The target is a protein tyrosine phosphatase from Actinomycetes: MRIMTVCLGNICRSPAAEAVLNRKLAEAGLDDVEVTSAGTSGEHVGARPHHLTREVGGELGYQFPTVGVQLSTDLVDDADLILVMDEANLADARRLATTDEQRDRIHLMGEFASDADSAGVREVPDPYGCPRPQFEEMYRQIEDAADGVVAAIRDGRL

The starting design is a minibinder of 73 residues: GVGTERMTEEESEALSDEQLEKLLREIPKKIAKYRERLRQDPNDEDAQELLAFFQETYADFMREYERHQRRNQ

The two are predicted to dock like this:
Amino acid sequence: MRIMTVCLGNICRSPAAEAVLNRKLAEAGLDDVEVTSAGTSGEHVGARPHHLTREVGGELGYQFPTVGVQLSTDLVDDADLILVMDEANLADARRLATTDEQRDRIHLMGEFASDADSAGVREVPDPYGCPRPQFEEMYRQIEDAADGVVAAIRDGRL
Amino acid sequence: GVGTERMTEEESEALSDEQLEKLLREIPKKIAKYRERLRQDPNDEDAQELLAFFQETYADFMREYERHQRRNQ
């Protein structure tokens, strides 16, 4: 199973989601699930993740082998599941899909948050240009939603 | 500025041949894009910064790819 996490730049939200999912999947014994990430923009192709993504994530024990890549029609075709961070990412990823089946594989990551049913589906806001507390909140949101993704895979709902 | 951060030499050394080949195909397209933006508006400071980033990053990845090729001989 191949999961791709997607945000705008592939330097903040999607590298964090990739790292978080890889750890939680390993902890759940789901070693046959691979997670990669991409951005809807090409502005950061070849770049390392944002320094606050790495600093906050590093304190939480995450590592970042991510190199920036731009989402393409081939990457959409190759993924079994695409997890986007906000509605703009969703629209952009869906424009690259060529079939309804591919579009149905694209979900807001916030759909899997623990309070999504009671409080509604929320975006993971872009923390770019914001101070450290917004990156800490990004990780809290992503870690919560990632638990929901792992549970859905275990339950056969994904 | 746009704040794009270059990979360190150590991080680049961890990239696979396949990753390097893909990046070396894609980065020239970005260089061409930002050269065109600068022709249309030479005072576009973001395009100036991104063009420099992609030119330097291409050179870094080409050097690393060449190191990988030598190791396989």

The site consists mostly of loops on the target: the stretch from G42 to H50, a second stretch from T66 to Q70, and Y128, together with the helical residues H51 and R54. The binder meets it with an N-terminal loop and three helices. The structures and the changes in binding described here all come from computation, and none is a laboratory measurement. Each variant carries one mutation and is compared with the parent, meaning the best design up to that point.

The binder's K30, in helix 2, rests against the target's G42 and forms a hydrogen bond with Q70. Is K30Q likely to strengthen binding?

Yes, it is predicted to, and this variant becomes the parent. Q30 still rests against G42, although the bond to Q70 is gone, so that bond appears dispensable. Glutamine may suit the spot because it is long enough to cover the glycine without bringing a charged tip up against the loop.

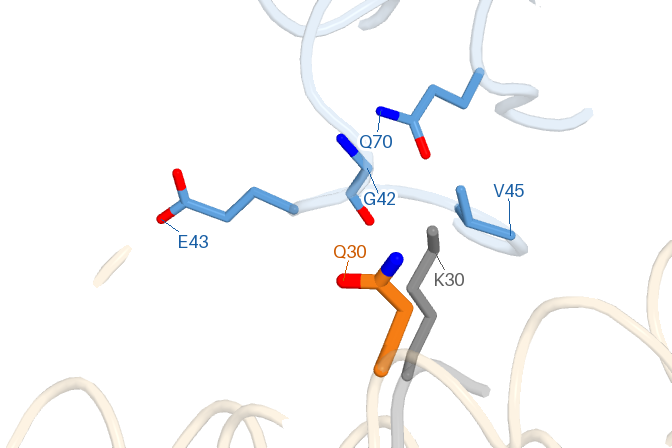
K30Q beside the target's G42, E43, V45 and Q70, with the old side chain in gray, the new one in orange and target residues in blue. These views use one predicted model apiece and draw its polar contacts as dashes; the text counts only contacts that most of the models share.

The binder's T8, in the loop just before helix 1, only grazes the target's R48. Does T8D weaken or strengthen the grip on the target?

It weakens the predicted grip greatly, and the variant cannot be placed on the target with any certainty. An acid near an arginine might seem attractive, and the faint original contact does not explain the loss. Threonine may help set the local shape of the binder.

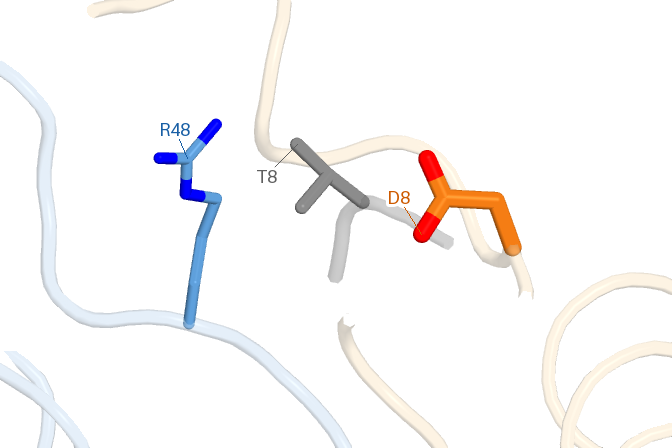
T8D, overlaid on the parent's pose, with the target's R48.

In helix 3, the binder's F54 lies against the target's E43 and V45. How does the F54Y variant stack up against the parent?

It falls far behind in predicted binding. Y54 keeps both contacts and adds hydrogen bonds to the target's backbone at G42, E43, H44 and V45, so the contacts alone do not account for the result. Perhaps the hydroxyl makes the side chain too long to sit comfortably against this loop. Additional hydrogen bonds do not guarantee a better interface.

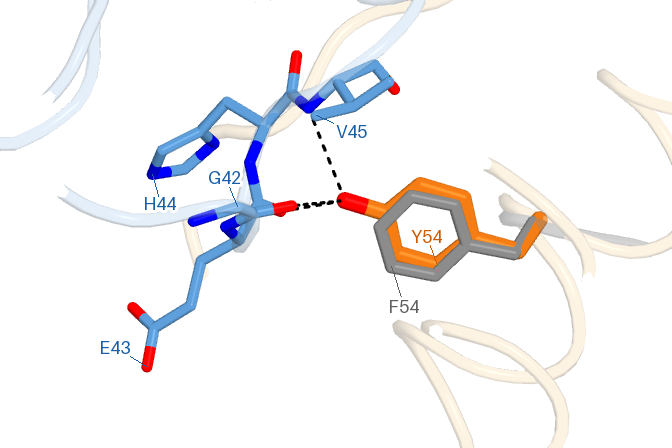
F54Y with the target's G42, E43, H44 and V45.

The binder's E11, in helix 1, forms a salt bridge with the target's R48. Does E11D compromise recognition of the target?

Yes, predicted recognition suffers badly, and no reliable arrangement of the complex emerges. Aspartate keeps the negative charge but is shorter by a methylene group. The salt bridge probably depends on the reach of glutamate as well as its charge.

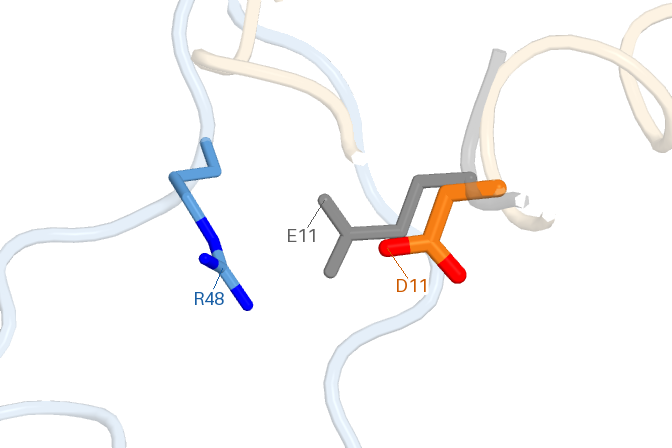
E11D, overlaid on the parent's pose, with the target's R48.

The binder's F53, in helix 3, sits against the target's A47. Does the F53Y variant hold onto the target as well as the parent does?

No, it is expected to hold on far less well, and its position on the target is uncertain. The methyl group of alanine is a natural partner for a nonpolar ring. The added hydroxyl may crowd the loop or end up buried with nothing to bond to.

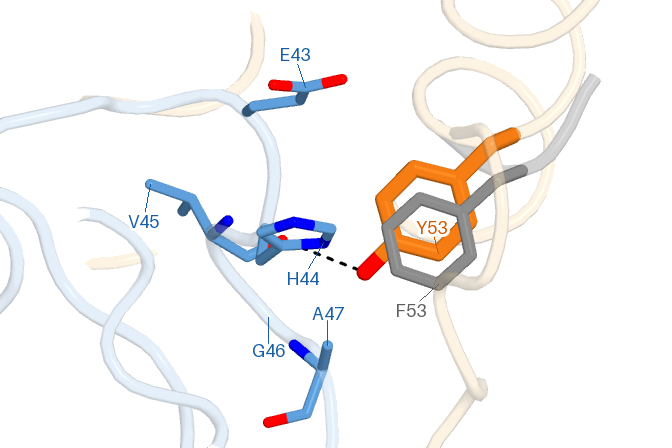
F53Y with the target's loop from E43 to A47.

Back at binder position 54, the parent's phenylalanine covers the target's E43 and V45. Is F54I likely to strengthen binding?

No, it probably weakens it a great deal. I54 touches V45 but no longer reaches E43. Isoleucine branches close to the backbone and has no flat face, which suggests that shape matters here and that being hydrophobic is not enough.

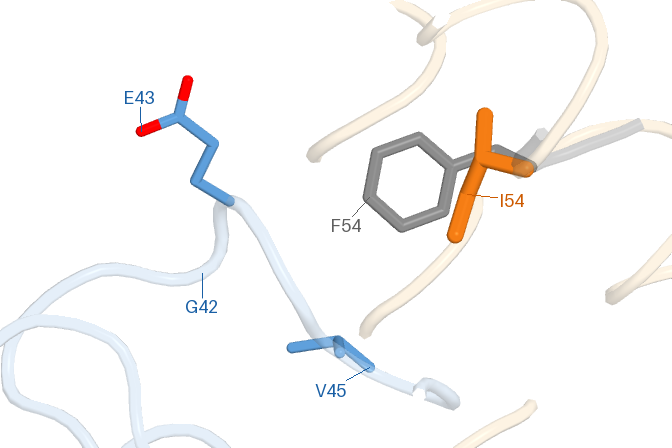
F54I with the target's G42, E43 and V45.

The binder's E5, in the N-terminal loop, pairs backbone to backbone with the target's R48 and lies against R48 and H51. It also hydrogen bonds to both the side chain and backbone of H51 and makes a salt bridge with the target's R54. Does E5W loosen or tighten the binder's grip?

It loosens it sharply in the prediction, which yields no dependable binding position. Tryptophan is bulky and uncharged, so it cannot replace the salt bridge or accept hydrogen bonds as a carboxylate does. Losing that polar network is the likely cause.

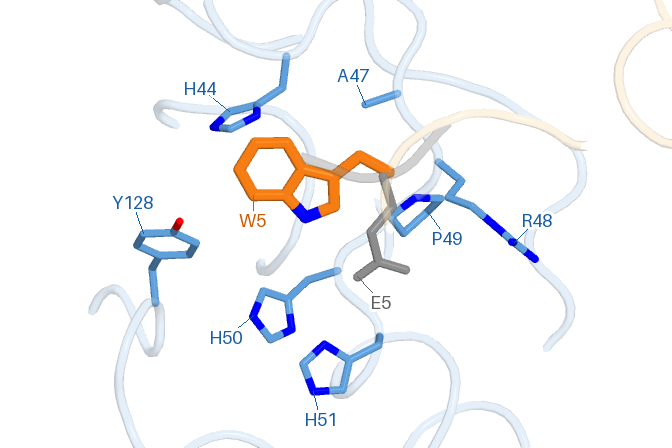
E5W with nearby target residues, including R48, H50, H51 and Y128.

Next door, the binder's T4 touches the target's H44 and forms a hydrogen bond with it. Where does the T4L variant stand relative to the parent?

Its computed binding is far weaker. L4 still touches H44, but the hydrogen bond disappears, and elsewhere the binder's L50 loses contact with the target's E43. The small polar threonine probably positions this loop in a way that the larger leucine cannot, with consequences that extend to helix 3.

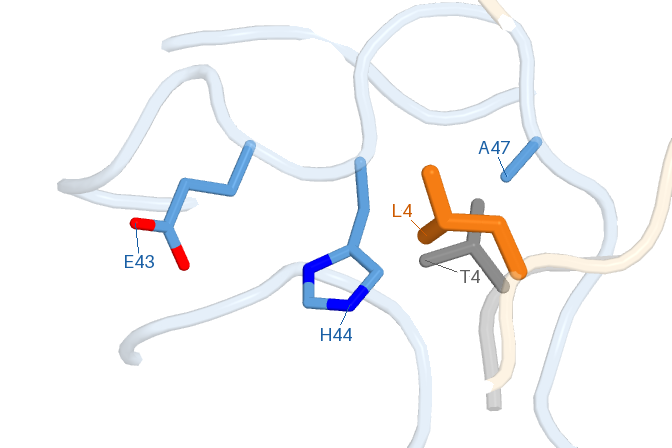
T4L with the target's E43, H44 and A47.

The parent's Q30 rests against the target's G42. Does Q30N impair recognition of the target?

Yes, recognition is predicted to decline. N30 forms a hydrogen bond to the backbone of G42 but gives up the close packing against it. With the same amide on a shorter arm, asparagine seems to cover the glycine less well, and the new bond evidently does not make up the difference.

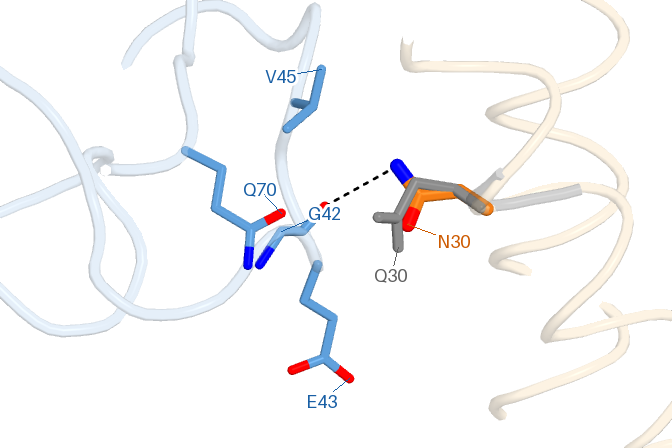
Q30N with the target's G42, E43, V45 and Q70.

The binder's E5 ties together the target's R48, H51 and R54. Does the E5D variant keep as good a hold as the parent?

No, its modelled hold is much poorer. D5 retains the backbone pairing and packing with R48, as well as the salt bridge to the target's R54, but every contact with H51 is lost. This suggests that charge alone is insufficient, and that glutamate's length lets it engage the histidine and the arginine together.

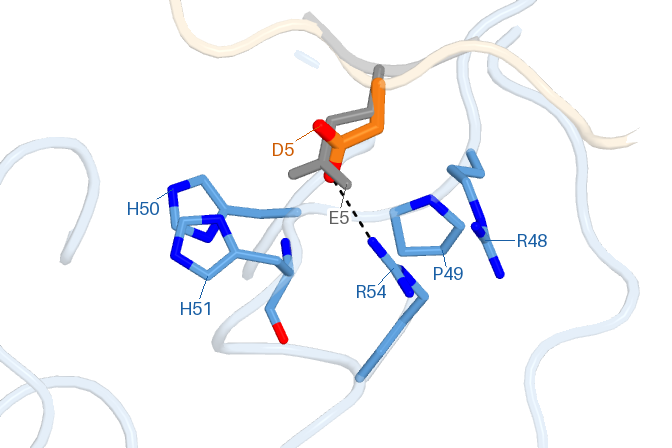
E5D with the target's R48, P49, H50, H51 and R54.

The binder's F54 presents its ring to the target's E43 and V45. Is F54D likely to improve binding?

No, a large loss is predicted, with no trustworthy placement of the binder. Aspartate offers little surface to V45 and brings a negative charge close to that of E43. Both the missing ring and the repulsion could contribute.

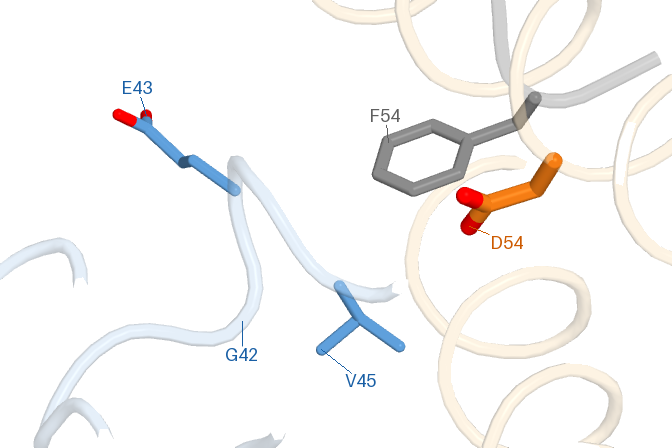
F54D with the target's G42, E43 and V45.

The binder's Q19, in helix 2, makes only glancing contact with the target's V67. Does Q19N weaken or strengthen the grip?

It is predicted to weaken it severely. N19 has no consistent contact with the target, yet the loss of so light a touch hardly explains the size of the effect. Asparagine is less favorable in helices than glutamine, so the cause may lie in the binder's own structure.

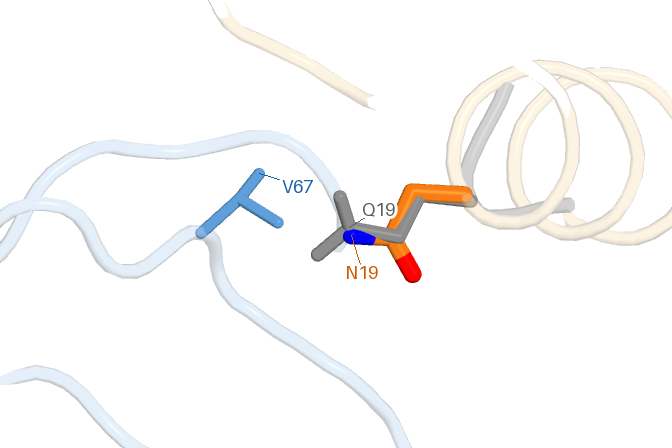
Q19N with the target's V67.

The binder's R6, in the N-terminal loop, just brushes the target's R48. How does the R6K variant compare with the parent?

The two are roughly level in predicted binding, and the parent keeps its arginine. K6 brushes R48 just as lightly. Exchanging one long, positive side chain for another probably matters little at a position so loosely involved with the target.

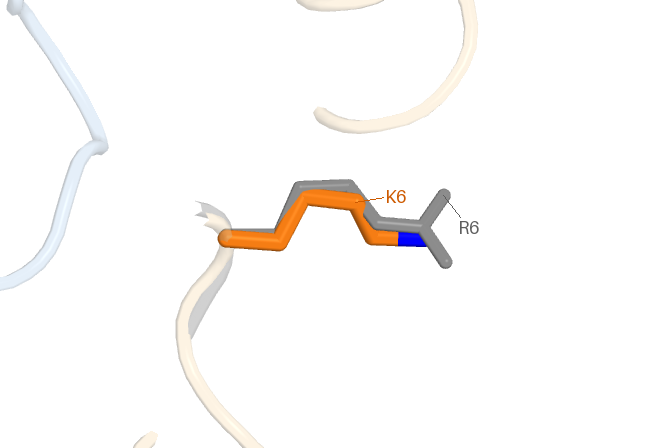
R6K, with no target residue near enough to be drawn.

The negative charge of the binder's E11 pairs with the target's R48. Does E11R compromise recognition?

Yes, the modelled damage is severe, and the binder finds no convincing seat on the target. Reversing the charge removes the salt bridge and would set arginine against arginine, so an attraction probably becomes a repulsion.

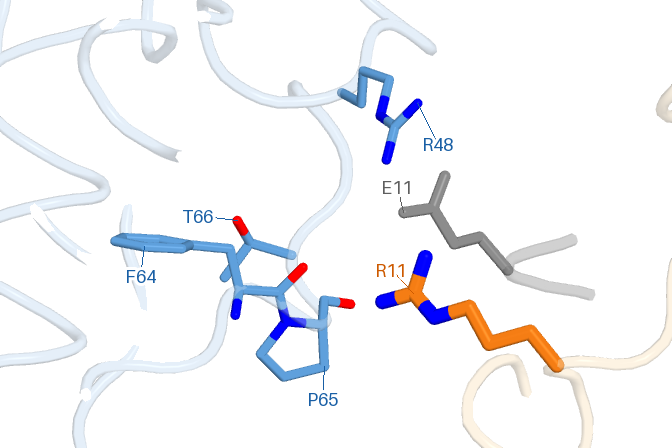
E11R, overlaid on the parent's pose, with the target's R48, F64, P65 and T66.

Lysine can also take the place of the binder's E11, opposite the target's R48. Does the E11K variant hold on as well as the parent?

No, it is predicted to hold on much less well, again without a well-defined complex. Lysine is slimmer than arginine but just as unable to form a salt bridge with R48. Taken together, the aspartate, arginine and lysine variants suggest that this position needs both a negative charge and enough length to deliver it.

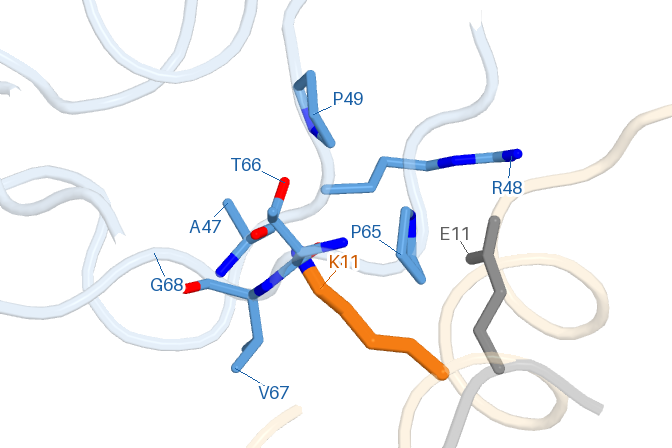
E11K, overlaid on the parent's pose, with nearby target residues including R48, P65, T66 and V67.

The binder's L23, in helix 2, nestles against the target's V67. Is L23F likely to strengthen binding?

No, it probably weakens it. F23 keeps the contact with V67 and also reaches V45, G46 and V69. The wider contact may reflect crowding, with a rigid ring pressing into a space between the target's loops that leucine already fills adequately.

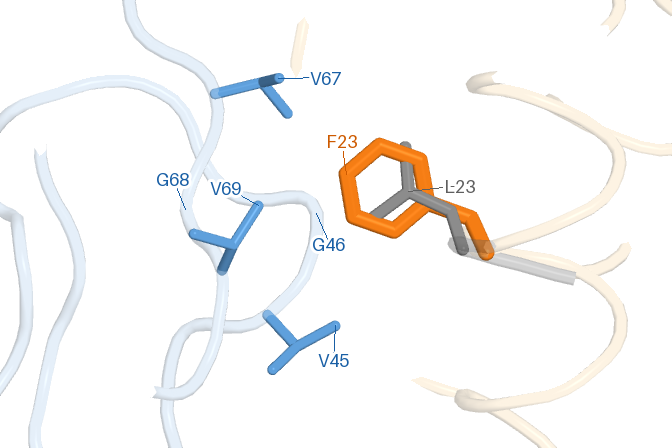
L23F with the target's V45, G46, V67, G68 and V69.

The parent's F54 leans on the target's E43 and V45. Does F54H loosen or tighten the grip?

It tightens the predicted grip, and this variant becomes the parent, carrying H54 along with Q30. H54 stays against V45 and trades the packing against E43 for a hydrogen bond to that residue's backbone. Histidine plausibly combines what the spot needs: a flat ring, which isoleucine and aspartate lack, and a polar group within a more compact side chain than tyrosine.

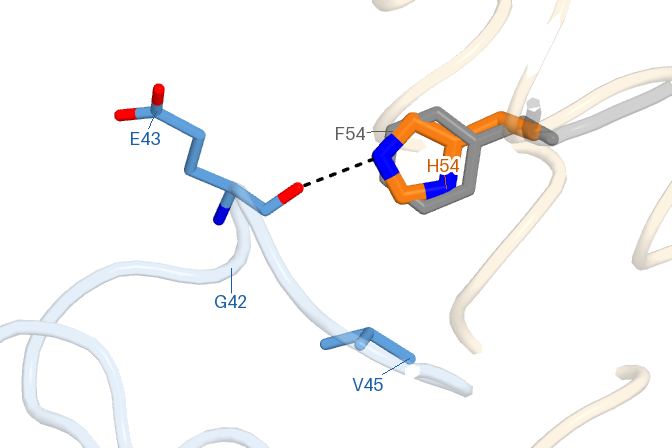
F54H with the target's G42, E43 and V45.

The binder's M7, in the N-terminal loop, lies against the target's R48 and V67. How does the M7L variant measure up to the parent?

It comes out about even in predicted binding, so methionine stays. L7 preserves both contacts and adds one with A47, to no evident benefit. Either nonpolar side chain seems able to cover the valine and the hydrocarbon stem of the arginine.

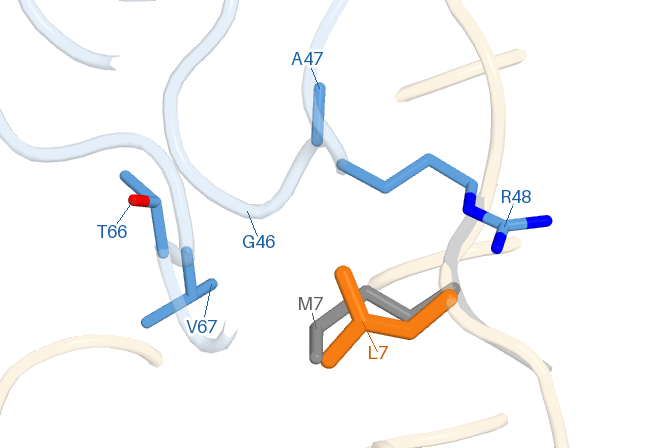
M7L with the target's G46, A47, R48, T66 and V67.

The best design overall carries K30Q and F54H. It is predicted to bind far better than the starting design, and its interface is modelled with confidence.

Its sequence is: GVGTERMTEEESEALSDEQLEKLLREIPKQIAKYRERLRQDPNDEDAQELLAFHQETYADFMREYERHQRRNQ

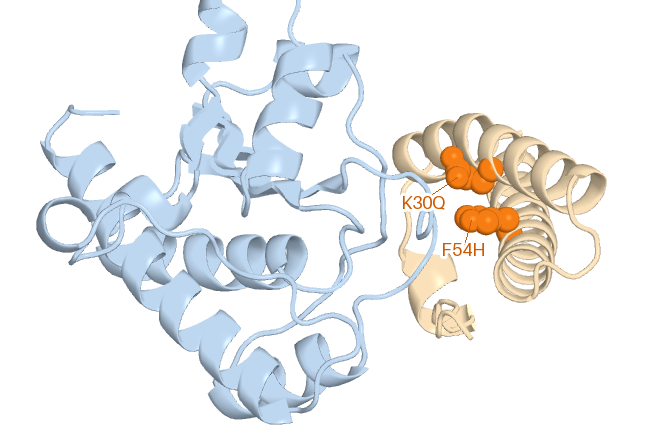
The final complex, with the target in pale blue, the binder in pale orange and the side chains that differ from the start shown as orange spheres.

For this target, the predictions favor a binder with precisely placed polar side chains at its N-terminal end. Glutamate at binder position 5 engages the target's R48, H51 and R54, glutamate at position 11 pairs with R48, and threonine at position 4 bonds to H44. The backbone of the binder's V2 adds a hydrogen bond to the target's Y128, though no variant tests it.

Around these, the predictions favor nonpolar side chains of matching size. The binder's M7, L15 and L23 gather around the target's V67, with leucine serving equally well at position 7. In helix 3, L50 meets the target's E43, F53 covers A47, and T57 and F61 lie against G46. Facing the target's G42 to V45, the preferred binder residues are glutamine at position 30 and histidine at position 54, a compact ring that can both pack and bond to the backbone.

The changes to avoid, on the same computed evidence, are shortening either key glutamate, putting a positive charge at binder position 11, and adding bulk at positions 4, 5, 23 or 53. Asparagine is disfavored at position 30, as are tyrosine, isoleucine and aspartate at position 54. Lightly touching residues also call for care, since position 6 accepts lysine while T8D and Q19N are very costly. Throughout, the length and shape of a side chain appear to matter more than how many contacts it adds.